The target is a MarR family winged helix-turn-helix transcriptional regulator from Listeria.

Target sequence: MHTLNHIGYLLMKTAKELRYDLSSSLEKYGITSAQWAVLKQLEWGSENEKLRLKQTSSFLADELGFDKPTMSGIVSRLEKNGWVTRTEHPMDRRATILTLTKKAHDNLPFFEKKSEEVMKQFLRPYSEEEKYALLQLLEKQIKRGDHDD

Starting binder sequence: EISPSEYLARRAARLFFFGIFHFGNGGNSRYARDDDDDDDDDDRAYRRARRRFYREVRDLLDLYRRLRSSDVAIDPRVITALALLLLFVAALRQ

Backbone model:
């Protein structure tokens, strides 16, 4: 009986299929997953002025867990394709802030909707009660934080 | 202005996309390609990013648990996003 090995295999296979489905949904529109991560981080900054002023290439590299050369390449591609622009930091003329272009603002809701459709379809076999039960089972893998003492 | 439920949904999606694309297939970082026996600076950066990711997942779940216990209506999209995020985390731990 190898029930635990089969469950582990299914988890890994399912995660791989989900990643492929999400990547594919964005790549149809010329957006890599790394580019999407950057775009979403910048979108969050557009809703928070304090965060917006921090959004340099170096900050994004640290926040998103990319090394600086990799982030520089991602940002350059996004800039060349019209998704991101650079602006001077109002308080530090040596710093540049990365911001979304109007093209990005106009198109991000569409890509977000496509990603949500993939996620929704992925769990479509489950009822709402089953989705909740799945979440409760999975959350047991993550112990509570410090506020629980 | 966003609700705690909307904040939770956005945070879950951000962590999910970060985790699945950065850790799921080795990412584009050279740090993801070093073998596990090395303690050089490249491995340290990858391990730091992975520890931060797990900490943020835990903090997000703690927020969800607080909202669940407070009778705040939770957007069904939150359940989907969190379930998929934690499924991915479970797969990473295999």
């Amino acid at each position: 009986m190898h029930t635990l090995n089969h469950i582990g295999y299914l988890l890994m296979k399912t995660a791989k299929e989900l990643r492929y489905d999400l990547s594919s949904s964005l790549e149809k529109y010329g957006i890599t997953s790394a580019q999407w991560a950057v775009l979403k981080q910048l979108e969050w900054g557009s809703e928070n002025e304090k965060l917006r002023l921090k959004q340099t290439s170096s900050f994004l590299a640290d926040e998103l867990g990319f090394d600086k050369p990799t982030m520089s390449g991602i940002v350059s591609r996004l800039e060349k394709n019209g998704w991101v622009t650079r602006t001077e930091h109002p308080m530090d003329r040596r710093a540049t802030i990365l911001t979304l272009t109007k093209k990005a603002h106009d198109n991000l809701p569409f890509f977000e909707k496509k990603s949500e459709e993939v996620m929704k379809q992925f769990l479509r076999p489950y009822s709402e009660e089953e989705k909740y039960a799945l979440l409760q089972l999975l959350e047991k893998q993550i112990k509570r934080g410090d506020h629980d003492d | 202005e966003i609700s705690p439920s909307e904040y939770l949904a956005r945070r879950a999606a951000r962590l999910f996309f970060f985790g699945i694309f950065h850790f799921g297939n080795g990412g584009n970082s050279r740090y993801a390609r070093d073998d596990d026996d090395d303690d050089d600076d490249d491995d340290r950066a990858y391990r730091r990013a992975r520890r931060r990711f797990y900490r943020e997942v835990r903090d997000l779940l703690d927020l969800y648990r607080r909202l669940r216990s407070s009778d705040v209506a939770i957007d069904p999209r939150v359940i989907t996003a969190l379930a998929l995020l934690l499924l991915f985390v479970a797969a990473l731990r295999q």

All structures and outcomes here were computed rather than measured, with each edit judged by how a predicted complex scored.

Round 1 combined F21->Y, G24->A and R68->S in the starting binder, the first parent. F21 had rested against target L22, S23 and S33, the backbone of G24 had hydrogen-bonded to target R19, and R68 had lain on target Y132 while pairing with E139. Predicted binding was sharply reduced. The binder could no longer be placed reliably, so there were no new contacts to interpret and no single edit could be blamed.

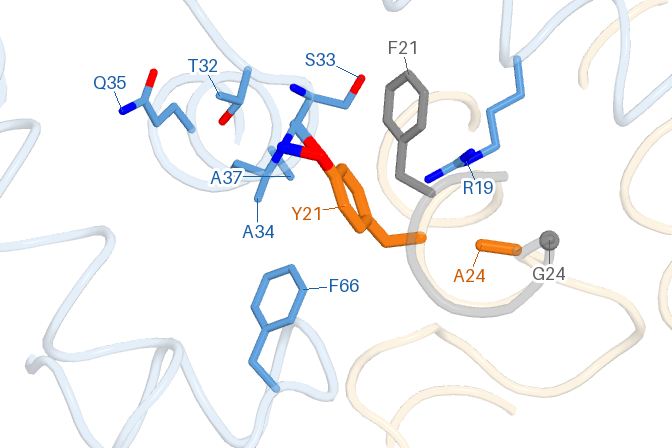
F21->Y and G24->A near target R19, S33 and F66, with old side chains in gray, new ones in orange and target residues in blue. Dashes in these pictures mark polar contacts in a single prediction; the text goes by what most predictions agree on, which may be fewer bonds.

Round 2 tried F17->I, I79->D and T80->Q. On the target, F17 had touched L22 and S115, I79 had touched K131, Y132 and L135, and T80 had touched M119 and L123. The modelled interface deteriorated. I17 lay against target W36 instead, while D79 kept only L135 and Q80 only L123. Putting a charge and a longer polar group on a largely hydrophobic surface may have been costly.

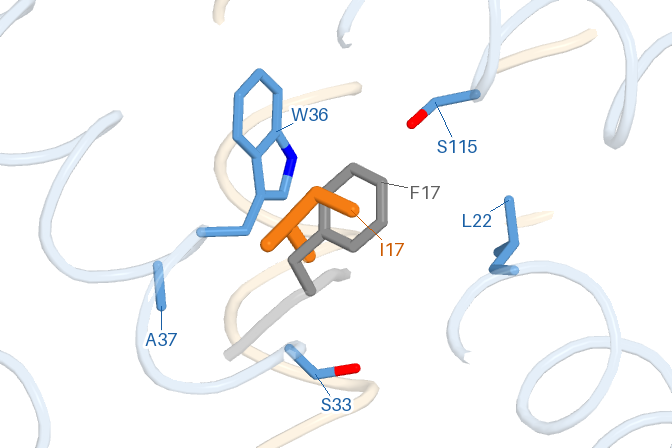
F17->I with target L22, W36 and S115.

Round 3 made the single edit A90->V in the binder's third helix, where alanine had just grazed target L11 and L138. The edit was predicted to be harmful. Valine reached target L138, Q141 and I142, but binder L87 lost target A15. A branched side chain may have nudged the helix out of position, so added contact at one site need not mean a better fit.

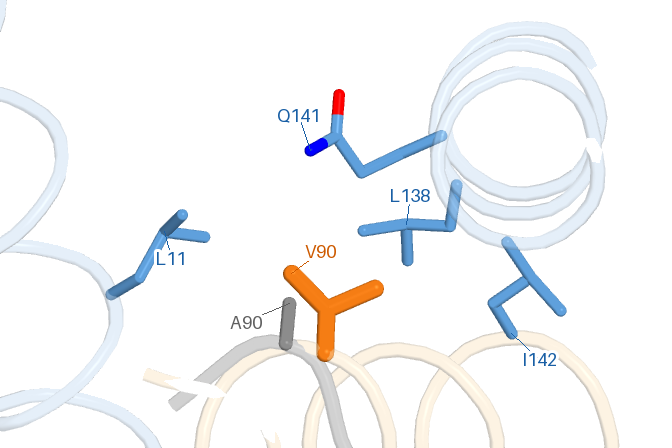
A90->V with target L11, L138, Q141 and I142.

Round 4 introduced I79->V alone, removing one carbon from the side chain that met target K131, Y132 and L135. The variant was inferior by the score. Valine retained only K131, and the distant hydrogen bond from binder G24 to target R19 also disappeared. The position probably needed enough nonpolar reach to span this patch.

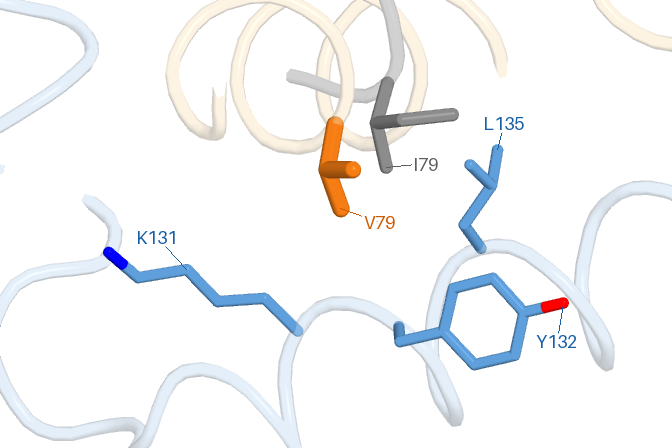
I79->V with target K131, Y132 and L135.

Round 5 tested R58->L in the second helix, at an arginine with no consistent target contact. This was expected to reduce affinity greatly. Leucine only brushed target I142 and D146, while binder R68 lost its salt bridge to target E139 and binder L87 lost target A15. Removing a positive charge near the acidic end of the target may have mattered, but the contacts did not explain so large a drop.

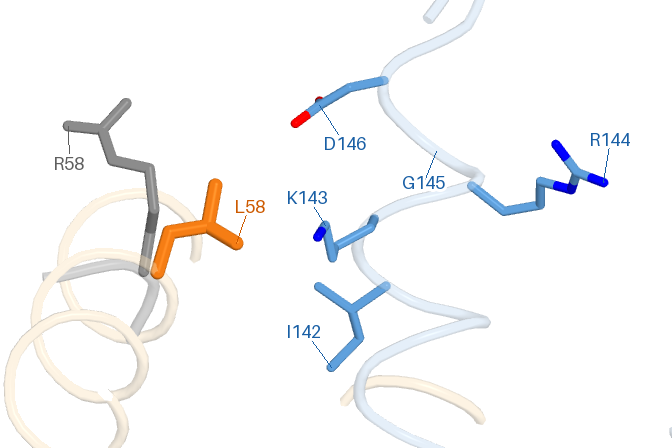
R58->L beside target I142 through D146.

Round 6 brought together F21->V, I79->L and L86->A. F21 had sat on target L22, S23 and S33, I79 on target K131, Y132 and L135, and L86 on target L135, L138 and E139. Predicted binding was improved, and this design became the parent. V21 settled against target S33, A34 and F66, L79 kept all of isoleucine's partners, and A86 touched only L138. Binder F17 shifted toward target L26 and A37, and binder R10 gained target W44. Smaller side chains at 21 and 86 may have let the helices seat better, although the gain could not be assigned to any one edit.

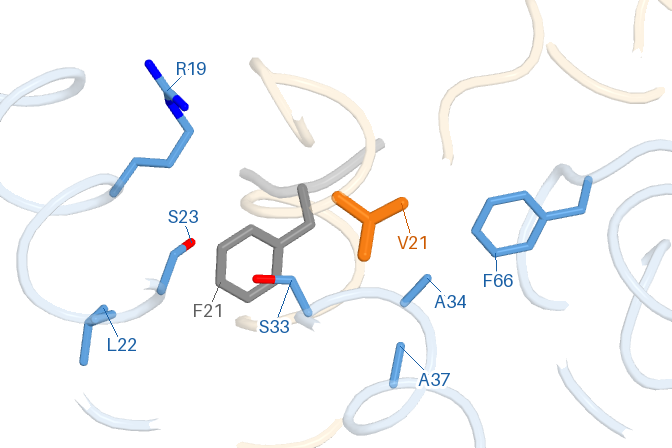
F21->V with target L22, S23, S33, A34 and F66.

Round 7 changed N25->Q in a binder loop, where asparagine had no lasting hold on the target. Predicted binding was essentially unchanged, and the parent was kept. Glutamine found no partner either, as might be expected when one amide replaces another outside the interface.

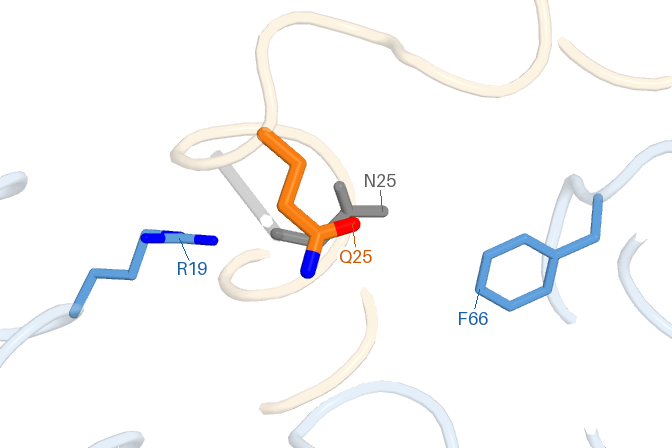
N25->Q near target R19 and F66.

Round 8 made F17->H in the first helix, where the phenyl ring now lay against target L26, W36 and A37. The edit was predicted to be harmless, but offered no clear gain and was not adopted. Histidine kept W36 and A37, hydrogen-bonded to W36 and reached target K40, while giving up L26. The new polar interaction may have roughly offset the lost hydrophobic packing.

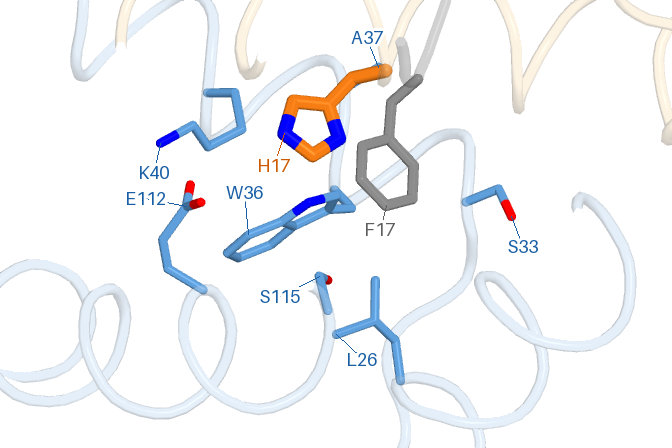
F17->H with target L26, W36, A37 and K40.

Round 9 placed Q94->L at the binder's C-terminus, where glutamine had touched target M12. The edit was expected to enhance affinity, and the variant became the new parent. Leucine covered target G8 and L11 as well as M12. Since glycine leaves room on a helix surface and its neighbours here were nonpolar, a hydrophobic side chain probably suited the patch better than an amide.

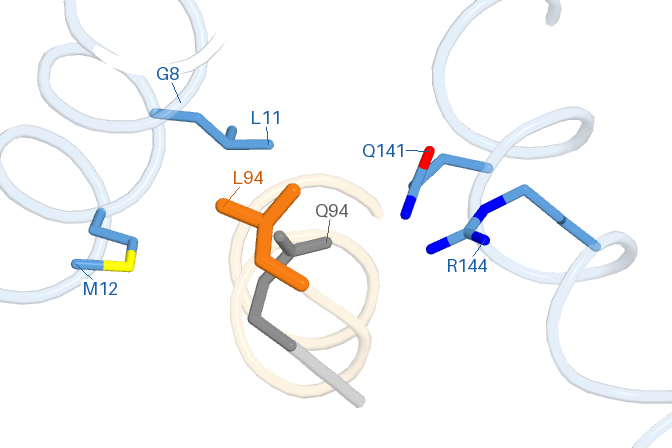
Q94->L with target G8, L11 and M12.

Round 10 combined Y64->W, R65->W and R77->Y. Y64 had leaned on target Y132 and L135. R65 had formed a salt bridge with target E139, though close to the like charge of K143, and R77 had formed one with target E116. The design was inferior to the parent by the score. W64 kept only L135, W65 spread over target Y132, L135, Q136 and E139 with a hydrogen bond to the last, and Y77 lay on target E116, M119 and K120. Broad aromatic contact apparently did not make up for the lost charge pairs.

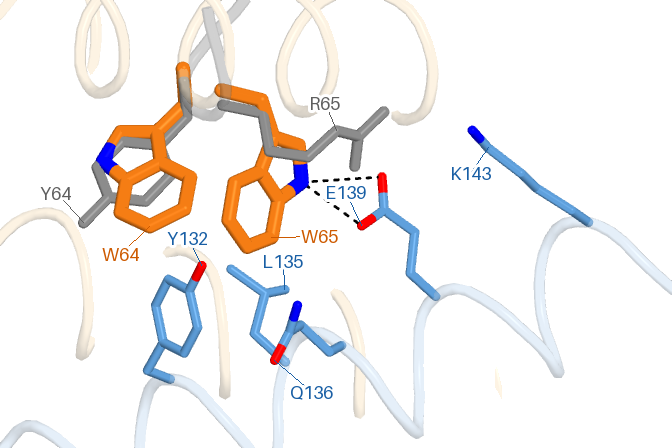
R65->W and Y64->W with target Y132, L135, Q136 and E139.

Round 11 made three conservative edits, R68->K, L84->V and V89->I. R68 had touched target Y132, L84 had nestled among target L18, M119, F122 and L123, and V89 had touched target I142. The modelled interface deteriorated badly. K68 and I89 kept those partners, but V84 no longer reached F122 or L123, and binder F16 lost target L18. Underfilling the hydrophobic pocket at 84 was a plausible cause, though that edit was not tested alone.

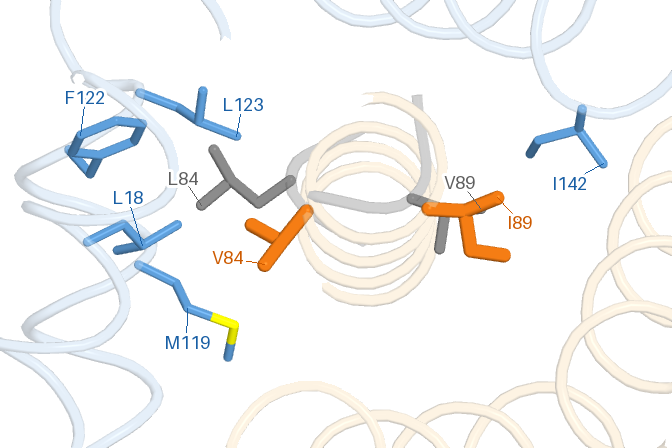
L84->V and V89->I with target L18, M119, F122, L123 and I142.

Round 12 tried A45->R at a second-helix position that had no regular contact with the target. By the score, the variant was level with the parent, which stayed in place. Arginine reached target A61, D62 and K68 and formed a salt bridge with D62. Repulsion from that nearby lysine may have cancelled the benefit.

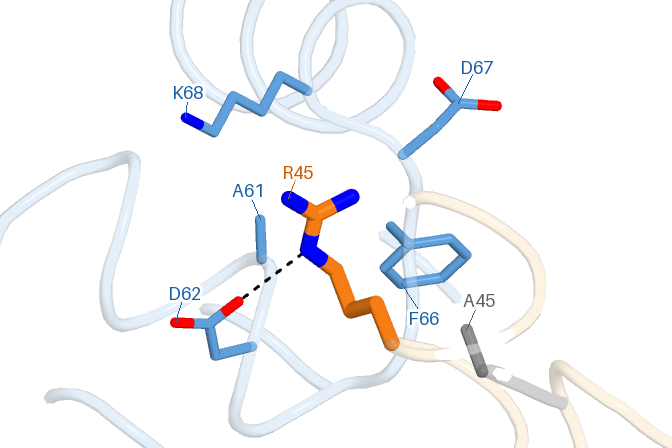
A45->R with target A61, D62 and K68.

Round 13 joined R14->Q, R30->E and L84->Y. R14 had hydrogen-bonded to target Q41 and paired with target E63, R30 had no stable partner, and L84 had occupied the pocket of target L18, M119, F122 and L123. The combination was predicted to be very harmful. Q14 kept the hydrogen bond but lost the salt bridge, although binder R11 now paired with E63, and E30 remained unengaged. Y84 kept leucine's partners and hydrogen-bonded to the backbone of target M119, yet binder F16 and F17 lost some packing. The larger ring may have displaced the first helix, and the loss of positive charge may also have contributed.

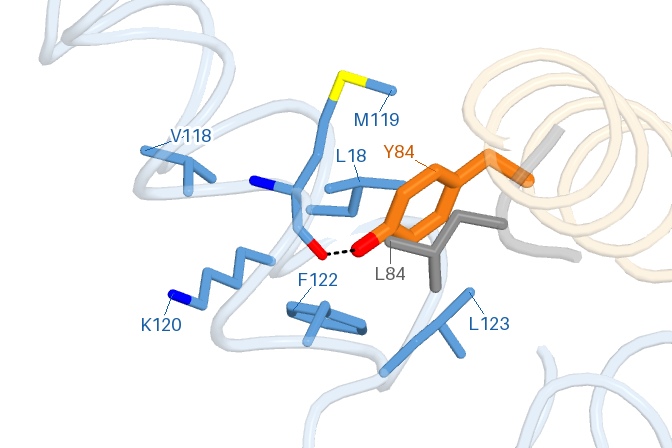
L84->Y with target L18, M119, F122 and L123.

Round 14 introduced G27->E at a binder loop position that did not regularly meet the target. The modelled interface neither improved nor deteriorated appreciably, and the edit was left behind. The glutamate formed no lasting contact, which suggested that it faced solvent, where a charge is easily tolerated.

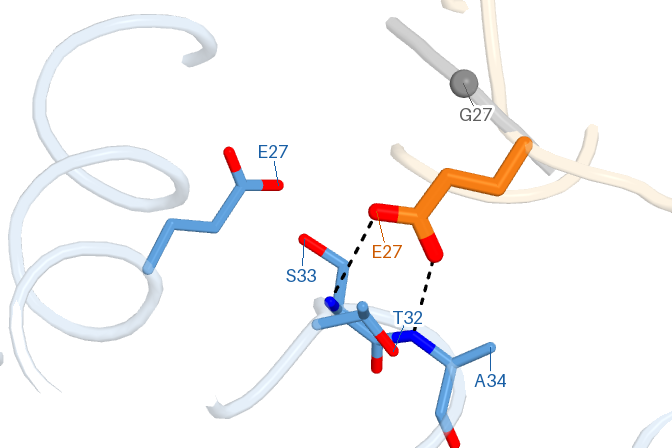
Binder G27->E near target T32, S33 and A34.

Round 15 combined N25->S, R52->Q and L94->G. N25 had only skimmed target R19, and R52 had only skimmed target E63, whereas L94 had covered target G8, L11 and M12. Predicted binding was reduced. None of the new residues held a contact with the target. Removing the leucine side chain was the likeliest cause, given its benefit in round 9.

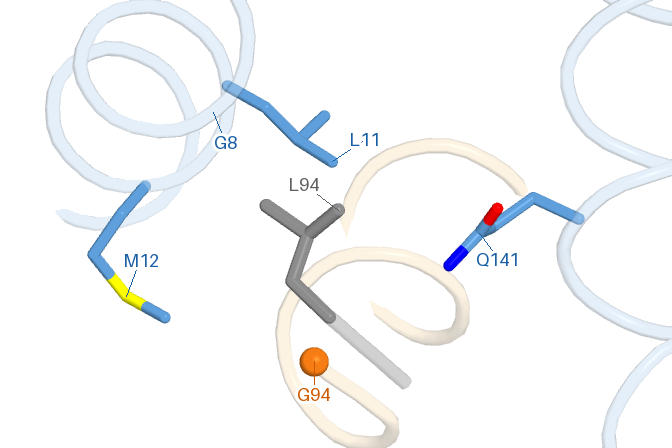
L94->G with target G8, L11 and M12.

Round 16 tested L79->M, A90->F and R93->L. L79 had lain against target E128, K131 and Y132, and A90 against target L138 and Q141. R93 had packed against target I142 and G145, made hydrogen bonds involving I142 and R144, and paired with target D146. The set was expected to reduce affinity severely. No dependable binding arrangement emerged, so any explanation was tentative. Crowding at 90 would agree with round 3, and leucine at 93 could not have supplied arginine's charge.

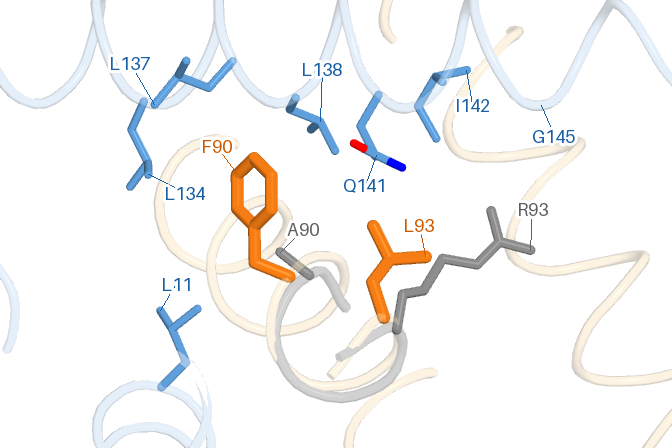
A90->F and R93->L with target L138, Q141, I142 and G145.

Round 17 made R52->A alone, at the second-helix arginine that only lightly touched target E63. Predicted binding was about the same, and the parent was retained. Alanine made no persistent contact. R52 had paired with target D62 in the starting design, but appeared to contribute little in this parent.

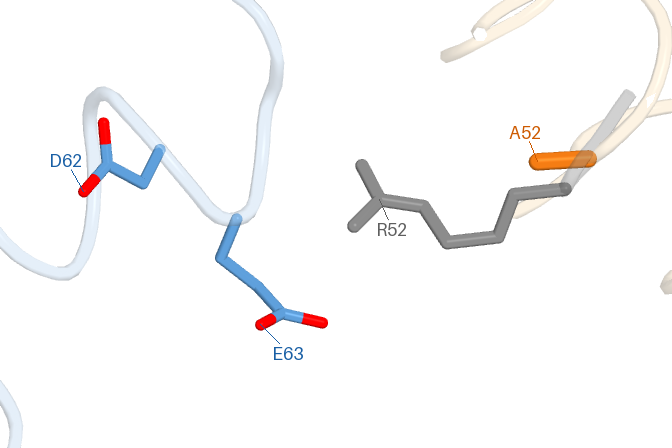
R52->A near target D62 and E63.

The best design was the one from round 9, carrying F21->V, I79->L, L86->A and Q94->L. It was far superior to the starting binder by the score, and its interface was predicted with confidence.

Final binder sequence: EISPSEYLARRAARLFFFGIVHFGNGGNSRYARDDDDDDDDDDRAYRRARRRFYREVRDLLDLYRRLRSSDVAIDPRVLTALALLALFVAALRL

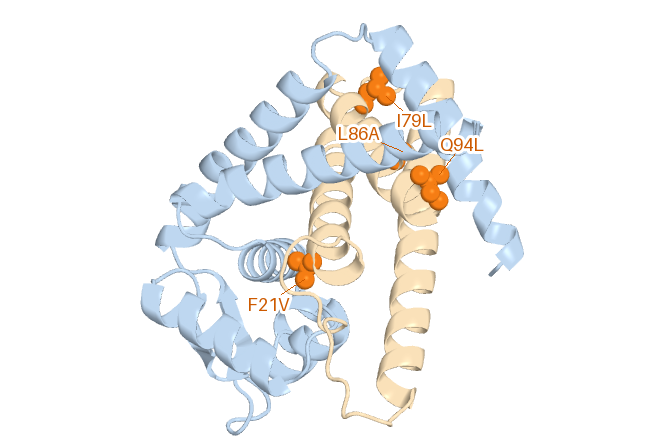
The final complex, with the target in pale blue, the binder in pale orange and side chains that differ from the start as orange spheres.

For this target, the predictions favored closely fitted hydrophobic side chains along the binder's third helix and C-terminus. These were leucine at 94 over target G8, L11 and M12, leucine or isoleucine at 79 against target K131 and Y132, and a small alanine at 90 beside target L138 and Q141. Evidence from combined edits also favored leucine at 84 in the pocket of target L18, M119, F122 and L123, alanine at 86, and valine at 21 near target S33, A34 and F66. Binder position 17, against target W36, accepted either phenylalanine or histidine.

Around this packing, the best model matched binder arginines to target acids: R10 with E47, R14 with E63, R58 and R93 with D146, R65 with E139, and R77 with E116. Only R58 among these was edited alone, and replacing it was predicted to be very costly. Binder positions 25, 27, 45 and 52 tolerated the single edits tried without a clear gain. The predictions argued against shortening the side chains at 79 or 94, enlarging the one at 90 and, less certainly, resizing 84 or trading charge-paired arginines for uncharged residues.